A binder for this site on 7,8-dihydroneopterin aldolase, from a bacterium of the FCB group, faces a mixed surface. Exposed leucine, valine and proline lie among charged and polar side chains, so it must cover greasy patches without leaving buried polar groups unpaired.

Target sequence: MTDRLRLMNLVFHAYHGLLPEEERLGQRFEVDVELLLDLAAAGRADEPQLTVDYTDALALVEQIVTQRRFGLVEALAEALAEGIRQRFSTLEGVIIRVRKPNPPVATTFDGLEVEIERRWAPS

Starting nanobody (VHH): EVQLVESGGGLVQTGGSLRLSCTASGSTFKSNLIGWYRQVPGTQYELVAGIYNDGFISYEDSVKGRFTISRDNAKNTLYLQMNSLKPEDTGMYYCAGWFLSVPSESWGQGTQVTVSS

Predicted complex (target, then binder):
Amino acid sequence: MTDRLRLMNLVFHAYHGLLPEEERLGQRFEVDVELLLDLAAAGRADEPQLTVDYTDALALVEQIVTQRRFGLVEALAEALAEGIRQRFSTLEGVIIRVRKPNPPVATTFDGLEVEIERRWAPS
Amino acid sequence: EVQLVESGGGLVQTGGSLRLSCTASGSTFKSNLIGWYRQVPGTQYELVAGIYNDGFISYEDSVKGRFTISRDNAKNTLYLQMNSLKPEDTGMYYCAGWFLSVPSESWGQGTQVTVSS
Repeated sequence: MTDRLRLMNLVFHAYHGLLPEEERLGQRFEVDVELLLDLAAAGRADEPQLTVDYTDALALVEQIVTQRRFGLVEALAEALAEGIRQRFSTLEGVIIRVRKPNPPVATTFDGLEVEIERRWAPS
Repeated sequence: EVQLVESGGGLVQTGGSLRLSCTASGSTFKSNLIGWYRQVPGTQYELVAGIYNDGFISYEDSVKGRFTISRDNAKNTLYLQMNSLKPEDTGMYYCAGWFLSVPSESWGQGTQVTVSS
């Protein structure tokens, strides 16, 4: 039962994907990040050093999504999880969702989403 | 098949303004994405400003607040109003998009924007 800080529906134009149109024109990507950590100490003490700075997390996500390029959304999600792990060593875990709401395919649907969860052993 | 024709480029001094136009012909103006792209080093193209099929608008960070994308569906025309131009805005600007047609990807010929110091 872990508390969560959610960054909900970060929106980017980016060039991830294996299709030529994805590489050349790019598309909209949507990202959710859930930081898994104990929020009680920070909340009770009103102490910023007892939580994570979500503005640093926002900047990191933007950097990875917009300055790197991946063929697979699974690889983008892994890079996001790994970047968060390295930047915020006190987290218990992270949940990453990456969406392509309008991929360049003929099928009519609401897009695709990859969700991964990564948890780290407490030490 | 959608054909795109750009106009409105030219030479302008730093701080000046330009308005680019892109007129679509052939098929309708319906697209998953239509926008303005410029070439960056390494032969890549990056979206400067775009309109998605749901009306959401995306801008490159360096142009936010200075450029405005709009469209006139009656005229099948996409516009880019470029204000407060800087020398780093210099480049070839292309109208391009993903259309609900075959082929789905269409590019204009480009229009040159040159911003002098």

Residues are numbered sequentially along each chain, not by an antibody scheme. All structures and binding changes here are computational predictions, not observations. Each candidate is compared with the parent sequence, the best design up to that point.

## Candidate 1: Y52N and D54G

In the binder's CDR2, Y52 hydrogen-bonds to target H13 and lies against H13 and R28, while D54 forms a salt bridge with target R28. Does the Y52N, D54G variant retain, exceed or fall short of the parent sequence's binding?

It falls far short in the prediction, with no reliable pose. An aromatic ring and a charge vanish together, so neither loss can be singled out.

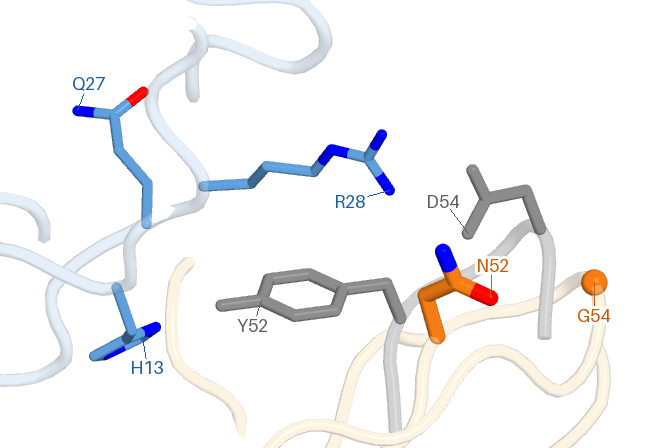
Y52N and D54G overlaid on the parent pose, with old side chains gray, new ones orange, and target H13, Q27 and R28 blue. Throughout, dashed lines are the polar contacts of just the one model drawn; the text counts only contacts that most of the models share.

## Candidate 2: Y52Q

Does Y52Q, replacing the ring that meets target H13 and R28 with an amide, make this binder stickier?

No, it is predicted to be far less sticky, and its placement is uncertain. Glutamine can hydrogen-bond, but probably cannot replace tyrosine's broad, flat face.

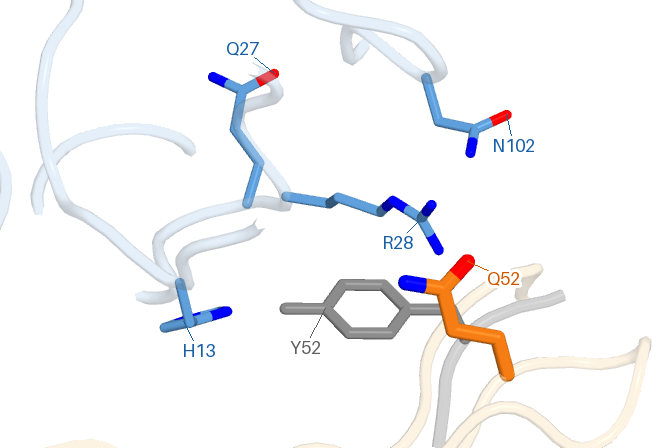
Y52Q overlaid on the parent pose, near target H13, Q27, R28 and N102.

## Candidate 3: Y52F and D54T

Y52F removes the hydroxyl from the tyrosine bonded to target H13, and D54T neutralizes the partner of target R28. Does the pair raise binding?

It doesn't; predicted binding drops sharply. No dependable pose emerges. Keeping the ring is not enough here, though either mutation could be responsible.

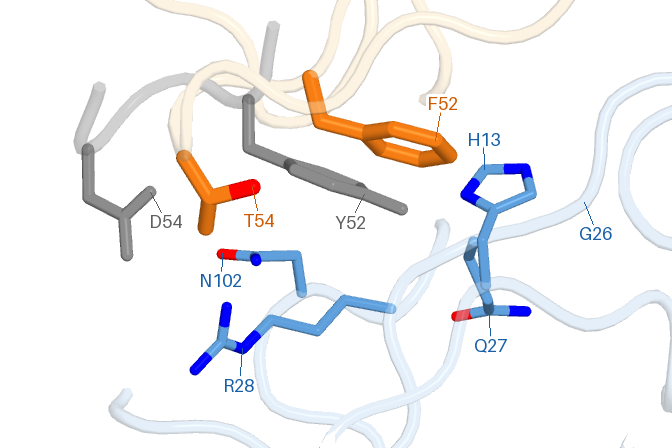
Y52F and D54T with target H13, G26, Q27, R28 and N102.

## Candidate 4: D54Y

Weaker or stronger: the binder with D54Y, which puts tyrosine where aspartate pairs with target R28?

Much weaker, by computation, and without a trustworthy pose. The cause may be the lost negative charge, the added bulk, or both.

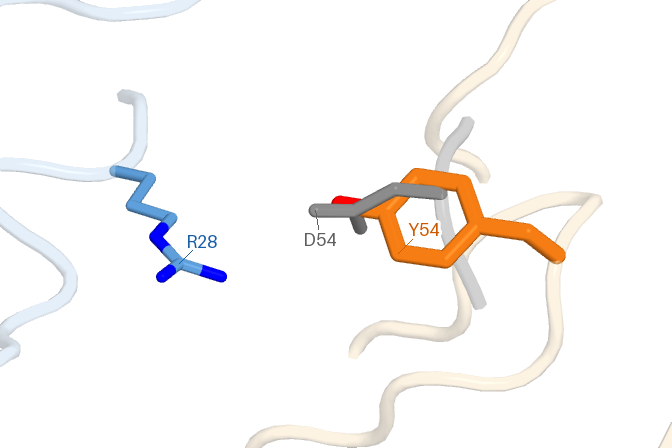
D54Y overlaid on the parent pose, beside target R28.

## Candidate 5: D54S and A96Q

Binder D54 pairs with target R28, while A96 in CDR3 only grazes target L25. Is there any binding benefit from D54S with A96Q?

None. The pair is a large predicted liability and leaves the pose unresolved. Losing the aspartate is a plausible cause, but the longer side chain at 96 may contribute.

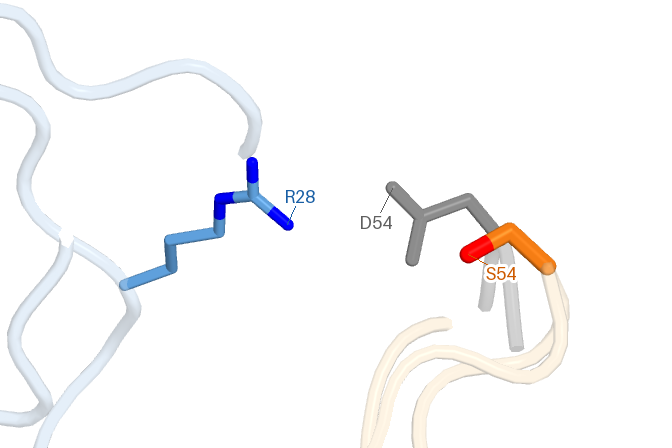
D54S overlaid on the parent pose, beside target R28.

## Candidate 6: G97R

G97, in the binder's CDR3, brushes target L25. Is the G97R variant a weaker or stronger partner?

Far weaker, it appears from the model, which cannot place it reliably. A long, charged side chain may not fit where there was only a hydrogen.

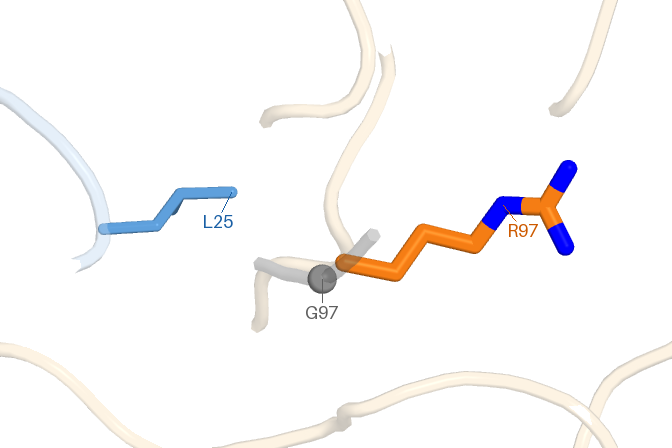
G97R overlaid on the parent pose, beside target L25.

## Candidate 7: Y52S

Y52S puts a short hydroxyl side chain in place of the tyrosine against target H13 and R28. Does the variant retain, exceed or fall short of the parent sequence's binding?

Its predicted binding falls well short, with no settled pose. Serine probably lacks both the reach and the packing surface of tyrosine.

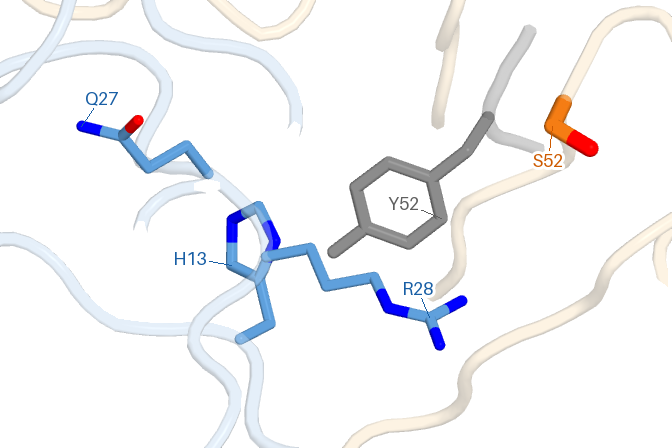
Y52S overlaid on the parent pose, near target H13, Q27 and R28.

## Candidate 8: W98F

W98, in the binder's CDR3, rests against target E21, L25, G26, Q27 and P104. Does W98F make this binder stickier?

Yes, stickier in the prediction, and W98F joins the parent sequence. F98 contacts target E21, P104 and V105. Elsewhere, binder N32 gains a hydrogen bond to the backbone of target P103, binder L33 meets target L25, and the binder's own P103 meets target A106. The smaller ring may let the surrounding loops settle closer while keeping the contact hydrophobic.

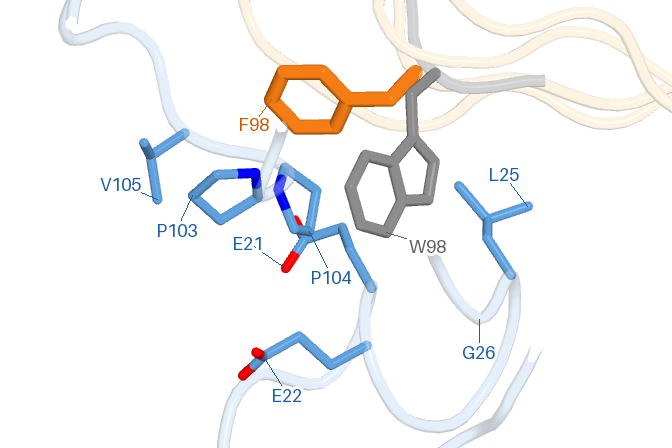
W98F among target E21, L25, G26, P104 and V105.

## Candidate 9: G97V

G97V adds a branched, nonpolar side chain where glycine lightly touches target L25. Does it raise binding?

It doesn't; it greatly lowers computed binding and leaves the pose in doubt. Valine and arginine differ chemically yet fare alike, suggesting that this position needs glycine's small size or backbone freedom.

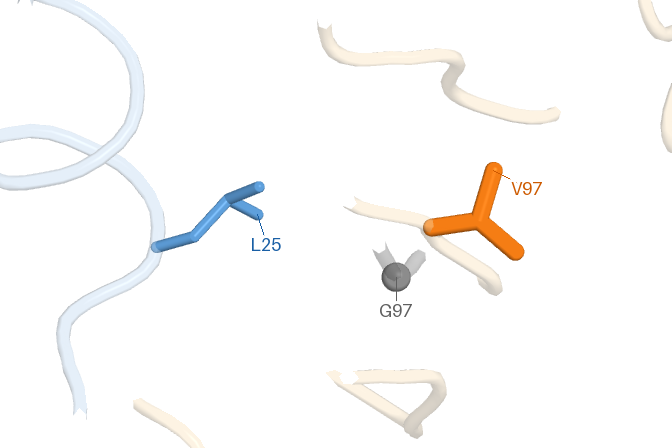
G97V beside target L25.

## Candidate 10: F98N

Binder F98 lies against target E21, P104 and V105. Weaker or stronger: the binder with F98N?

Far weaker, as modelled, with no convincing pose. A small polar amide is probably a poor cover for proline and valine.

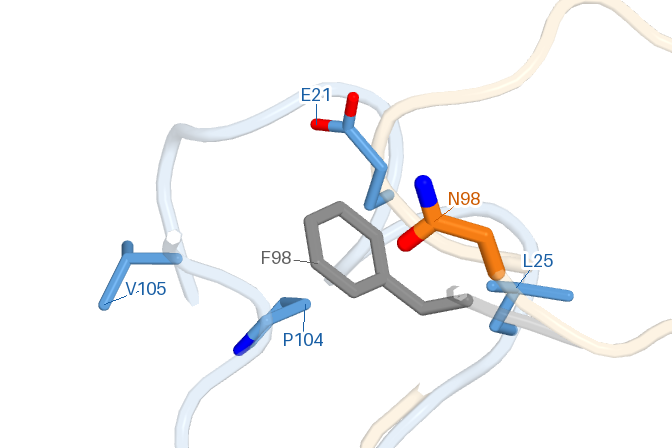
F98N overlaid on the parent pose, near target E21, L25, P104 and V105.

## Candidate 11: N53G and A96R

N53, in the binder's CDR2, hydrogen-bonds to target N102, and binder A96 skims target L25. Is there any binding benefit from N53G with A96R?

None; the predicted loss is large and the placement unreliable. A missing amide, a looser loop or crowding by arginine could each explain it.

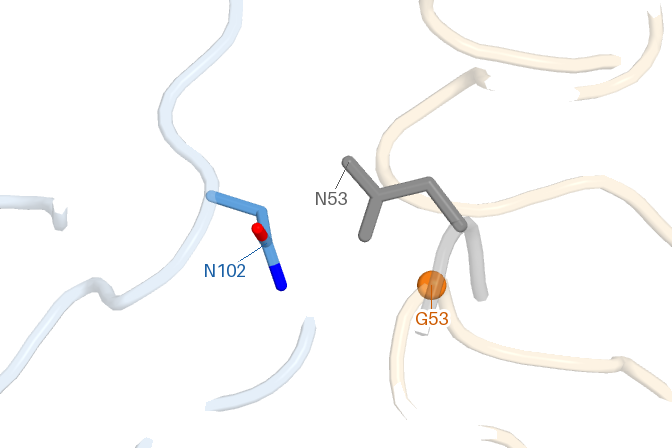
N53G beside target N102.

## Candidate 12: F56E and F98A

F56, in the binder's CDR2, covers target V11 and R28, while binder F98 meets target E21, P104 and V105. Is the F56E, F98A variant a weaker or stronger partner?

Much weaker, the model suggests, and no clear pose emerges. Losing hydrophobic bulk at 98 would fit the F98N result, but this pair does not separate the two mutations.

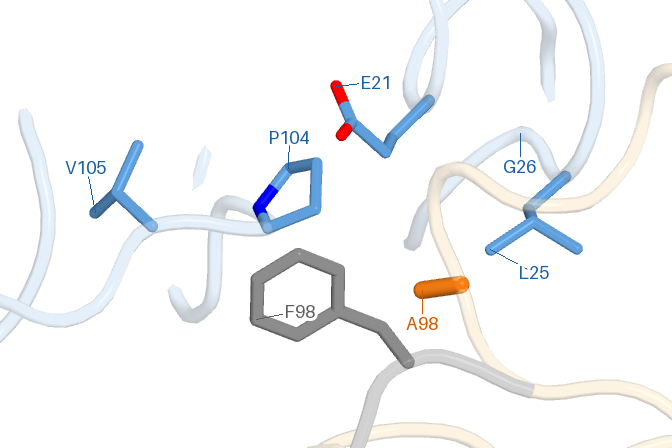
F98A overlaid on the parent pose, near target E21, L25, G26, P104 and V105.

## Candidate 13: F56E and P103E

Binder F56 touches target V11 and R28, and binder P103, in CDR3, touches target A106. With F56E and P103E, does the variant retain, exceed or fall short of the parent sequence's binding?

It is predicted to exceed it, and both mutations are carried forward. E56 still lies against target R28, and E103 against target A106. Binder N53 now packs against target N102, binder D54 hydrogen-bonds to it, and binder N32 trades its bond to the target P103 backbone for contact with P104. Binder F98 and E105 lose their contacts with target V105 and L25, respectively.

An acid beside arginine plausibly helps, though neither mutation is tested alone. The result also points to F98A as the likelier problem in candidate 12.

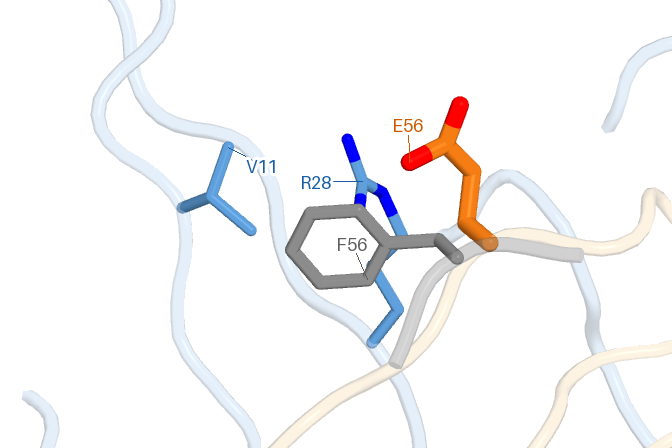
F56E with target V11 and R28.

## Candidate 14: S58A and F98I

S58, in the binder's CDR2, grazes target H13, and binder F98 contacts target E21 and P104. Do S58A and F98I make this binder stickier?

No, it is predicted to be about equally sticky, so the parent sequence stays. A58 makes no lasting contact, while I98 reaches target E21, L25 and P104. Binder N32 regains its bond to the target P103 backbone, and binder E105 its contact with target L25. Unless the mutations offset each other, position 98 seems to need hydrophobic bulk more than aromaticity.

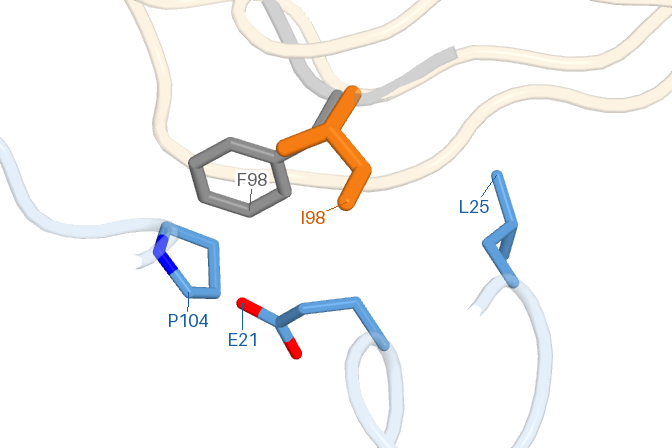
F98I with target E21, L25 and P104.

## Candidate 15: Y52F

Binder Y52 now lies against target H13, Q27, R28 and N102, still hydrogen-bonding to H13. Does Y52F alone raise binding?

It doesn't; predicted binding falls steeply. F52 keeps only target Q27 and R28, and binder N53 loses its bond to target N102, although binder E56 gains a salt bridge with R28. The hydroxyl, the only group removed, probably anchors this loop through the target's histidine.

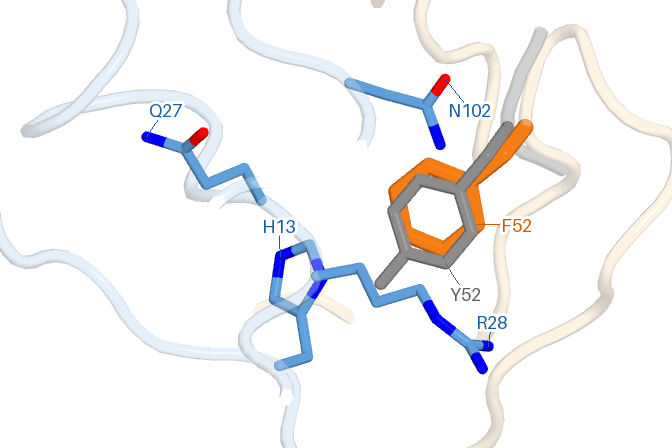
Y52F with target H13, Q27, R28 and N102.

## Candidate 16: N32S

N32, in the binder's CDR1, hydrogen-bonds to the backbone of target N102 and touches target P104. Weaker or stronger: the binder with N32S?

Stronger, by prediction, and N32S enters the parent sequence. S32 only brushes target N102, P103 and P104, and binder E105 comes near the like charge of target E21. These contacts do not explain the gain.

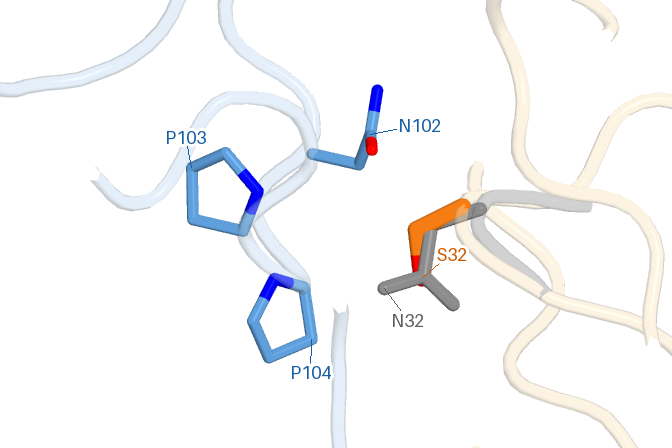
N32S with target N102, P103 and P104.

## Candidate 17: S58L

Binder S58 makes only glancing contact with target H13. Is there any binding benefit from S58L?

None. It is a predicted liability, even though L58 packs against target H13 and binder E105 regains contact with target L25. Leucine may disturb the surroundings of a histidine that binder L47 and Y52 already engage, but the contacts show no clear cause.

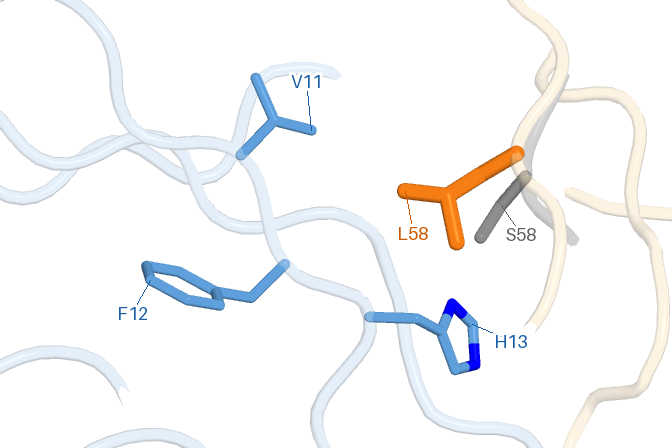
S58L with target V11, F12 and H13.

## Candidate 18: F29L

F29, in the binder's CDR1, has no consistent contact with the target. Is the F29L variant a weaker or stronger partner?

Apparently neither, as computed, and the parent sequence stays. L29 also stays clear of the target, although binder E105 picks up target L25. A conservative swap outside the contact surface plausibly matters little.

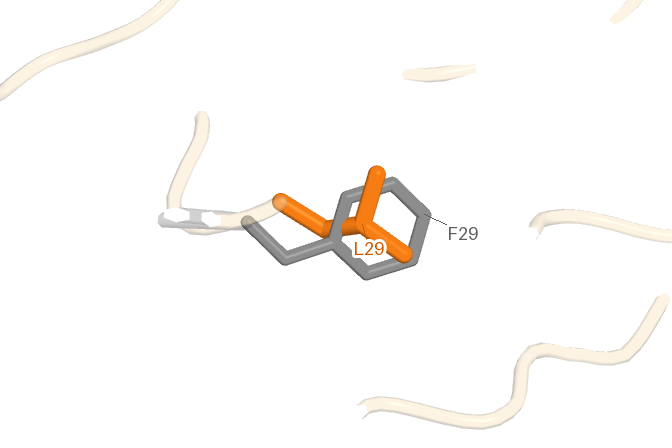
F29L, with no target residue near enough to draw.

## What the predictions favor

The best design carries W98F, F56E, P103E and N32S. It is predicted to bind far better than the starting nanobody, with a confidently modelled interface.

Final sequence: EVQLVESGGGLVQTGGSLRLSCTASGSTFKSSLIGWYRQVPGTQYELVAGIYNDGEISYEDSVKGRFTISRDNAKNTLYLQMNSLKPEDTGMYYCAGFFLSVESESWGQGTQVTVSS

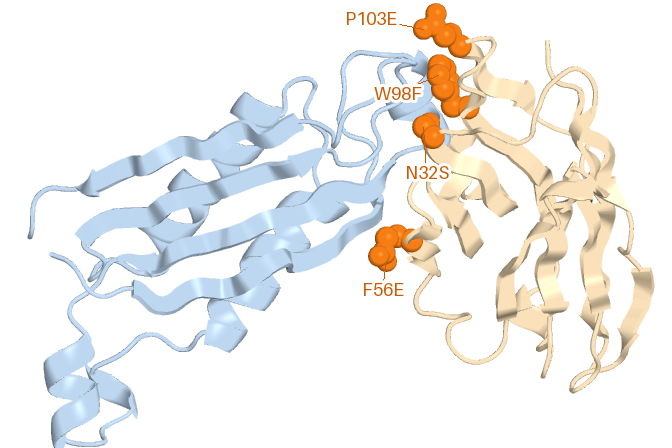
The final complex, with the target pale blue, the binder pale orange and the mutated side chains as orange spheres.

On the polar side of the site, the predictions favor tyrosine at binder position 52, with both its ring and its hydroxyl, against target H13, Q27, R28 and N102. Polar and acidic neighbors complete the patch: in the final design, binder N53 and D54 hydrogen-bond to target N102, and binder E56 supplies the salt bridge with target R28.

On the greasy side, they favor a medium-sized hydrophobic residue at binder position 98, phenylalanine or perhaps isoleucine, against target E21 and P104. Binder L33, Y37 and W107 surround target L25, binder L47 engages target H13 and Y15, binder L100 covers target V105, and binder E105 pairs with target R24, though no mutation tests these positions. Serine is favored at binder position 32, and glutamate at 103 in company with E56.

The changes to avoid in the binder are replacing Y52 or D54, putting bulk at G97, making position 98 small or polar, and placing leucine at 58. More contact alone does not ensure better predicted binding.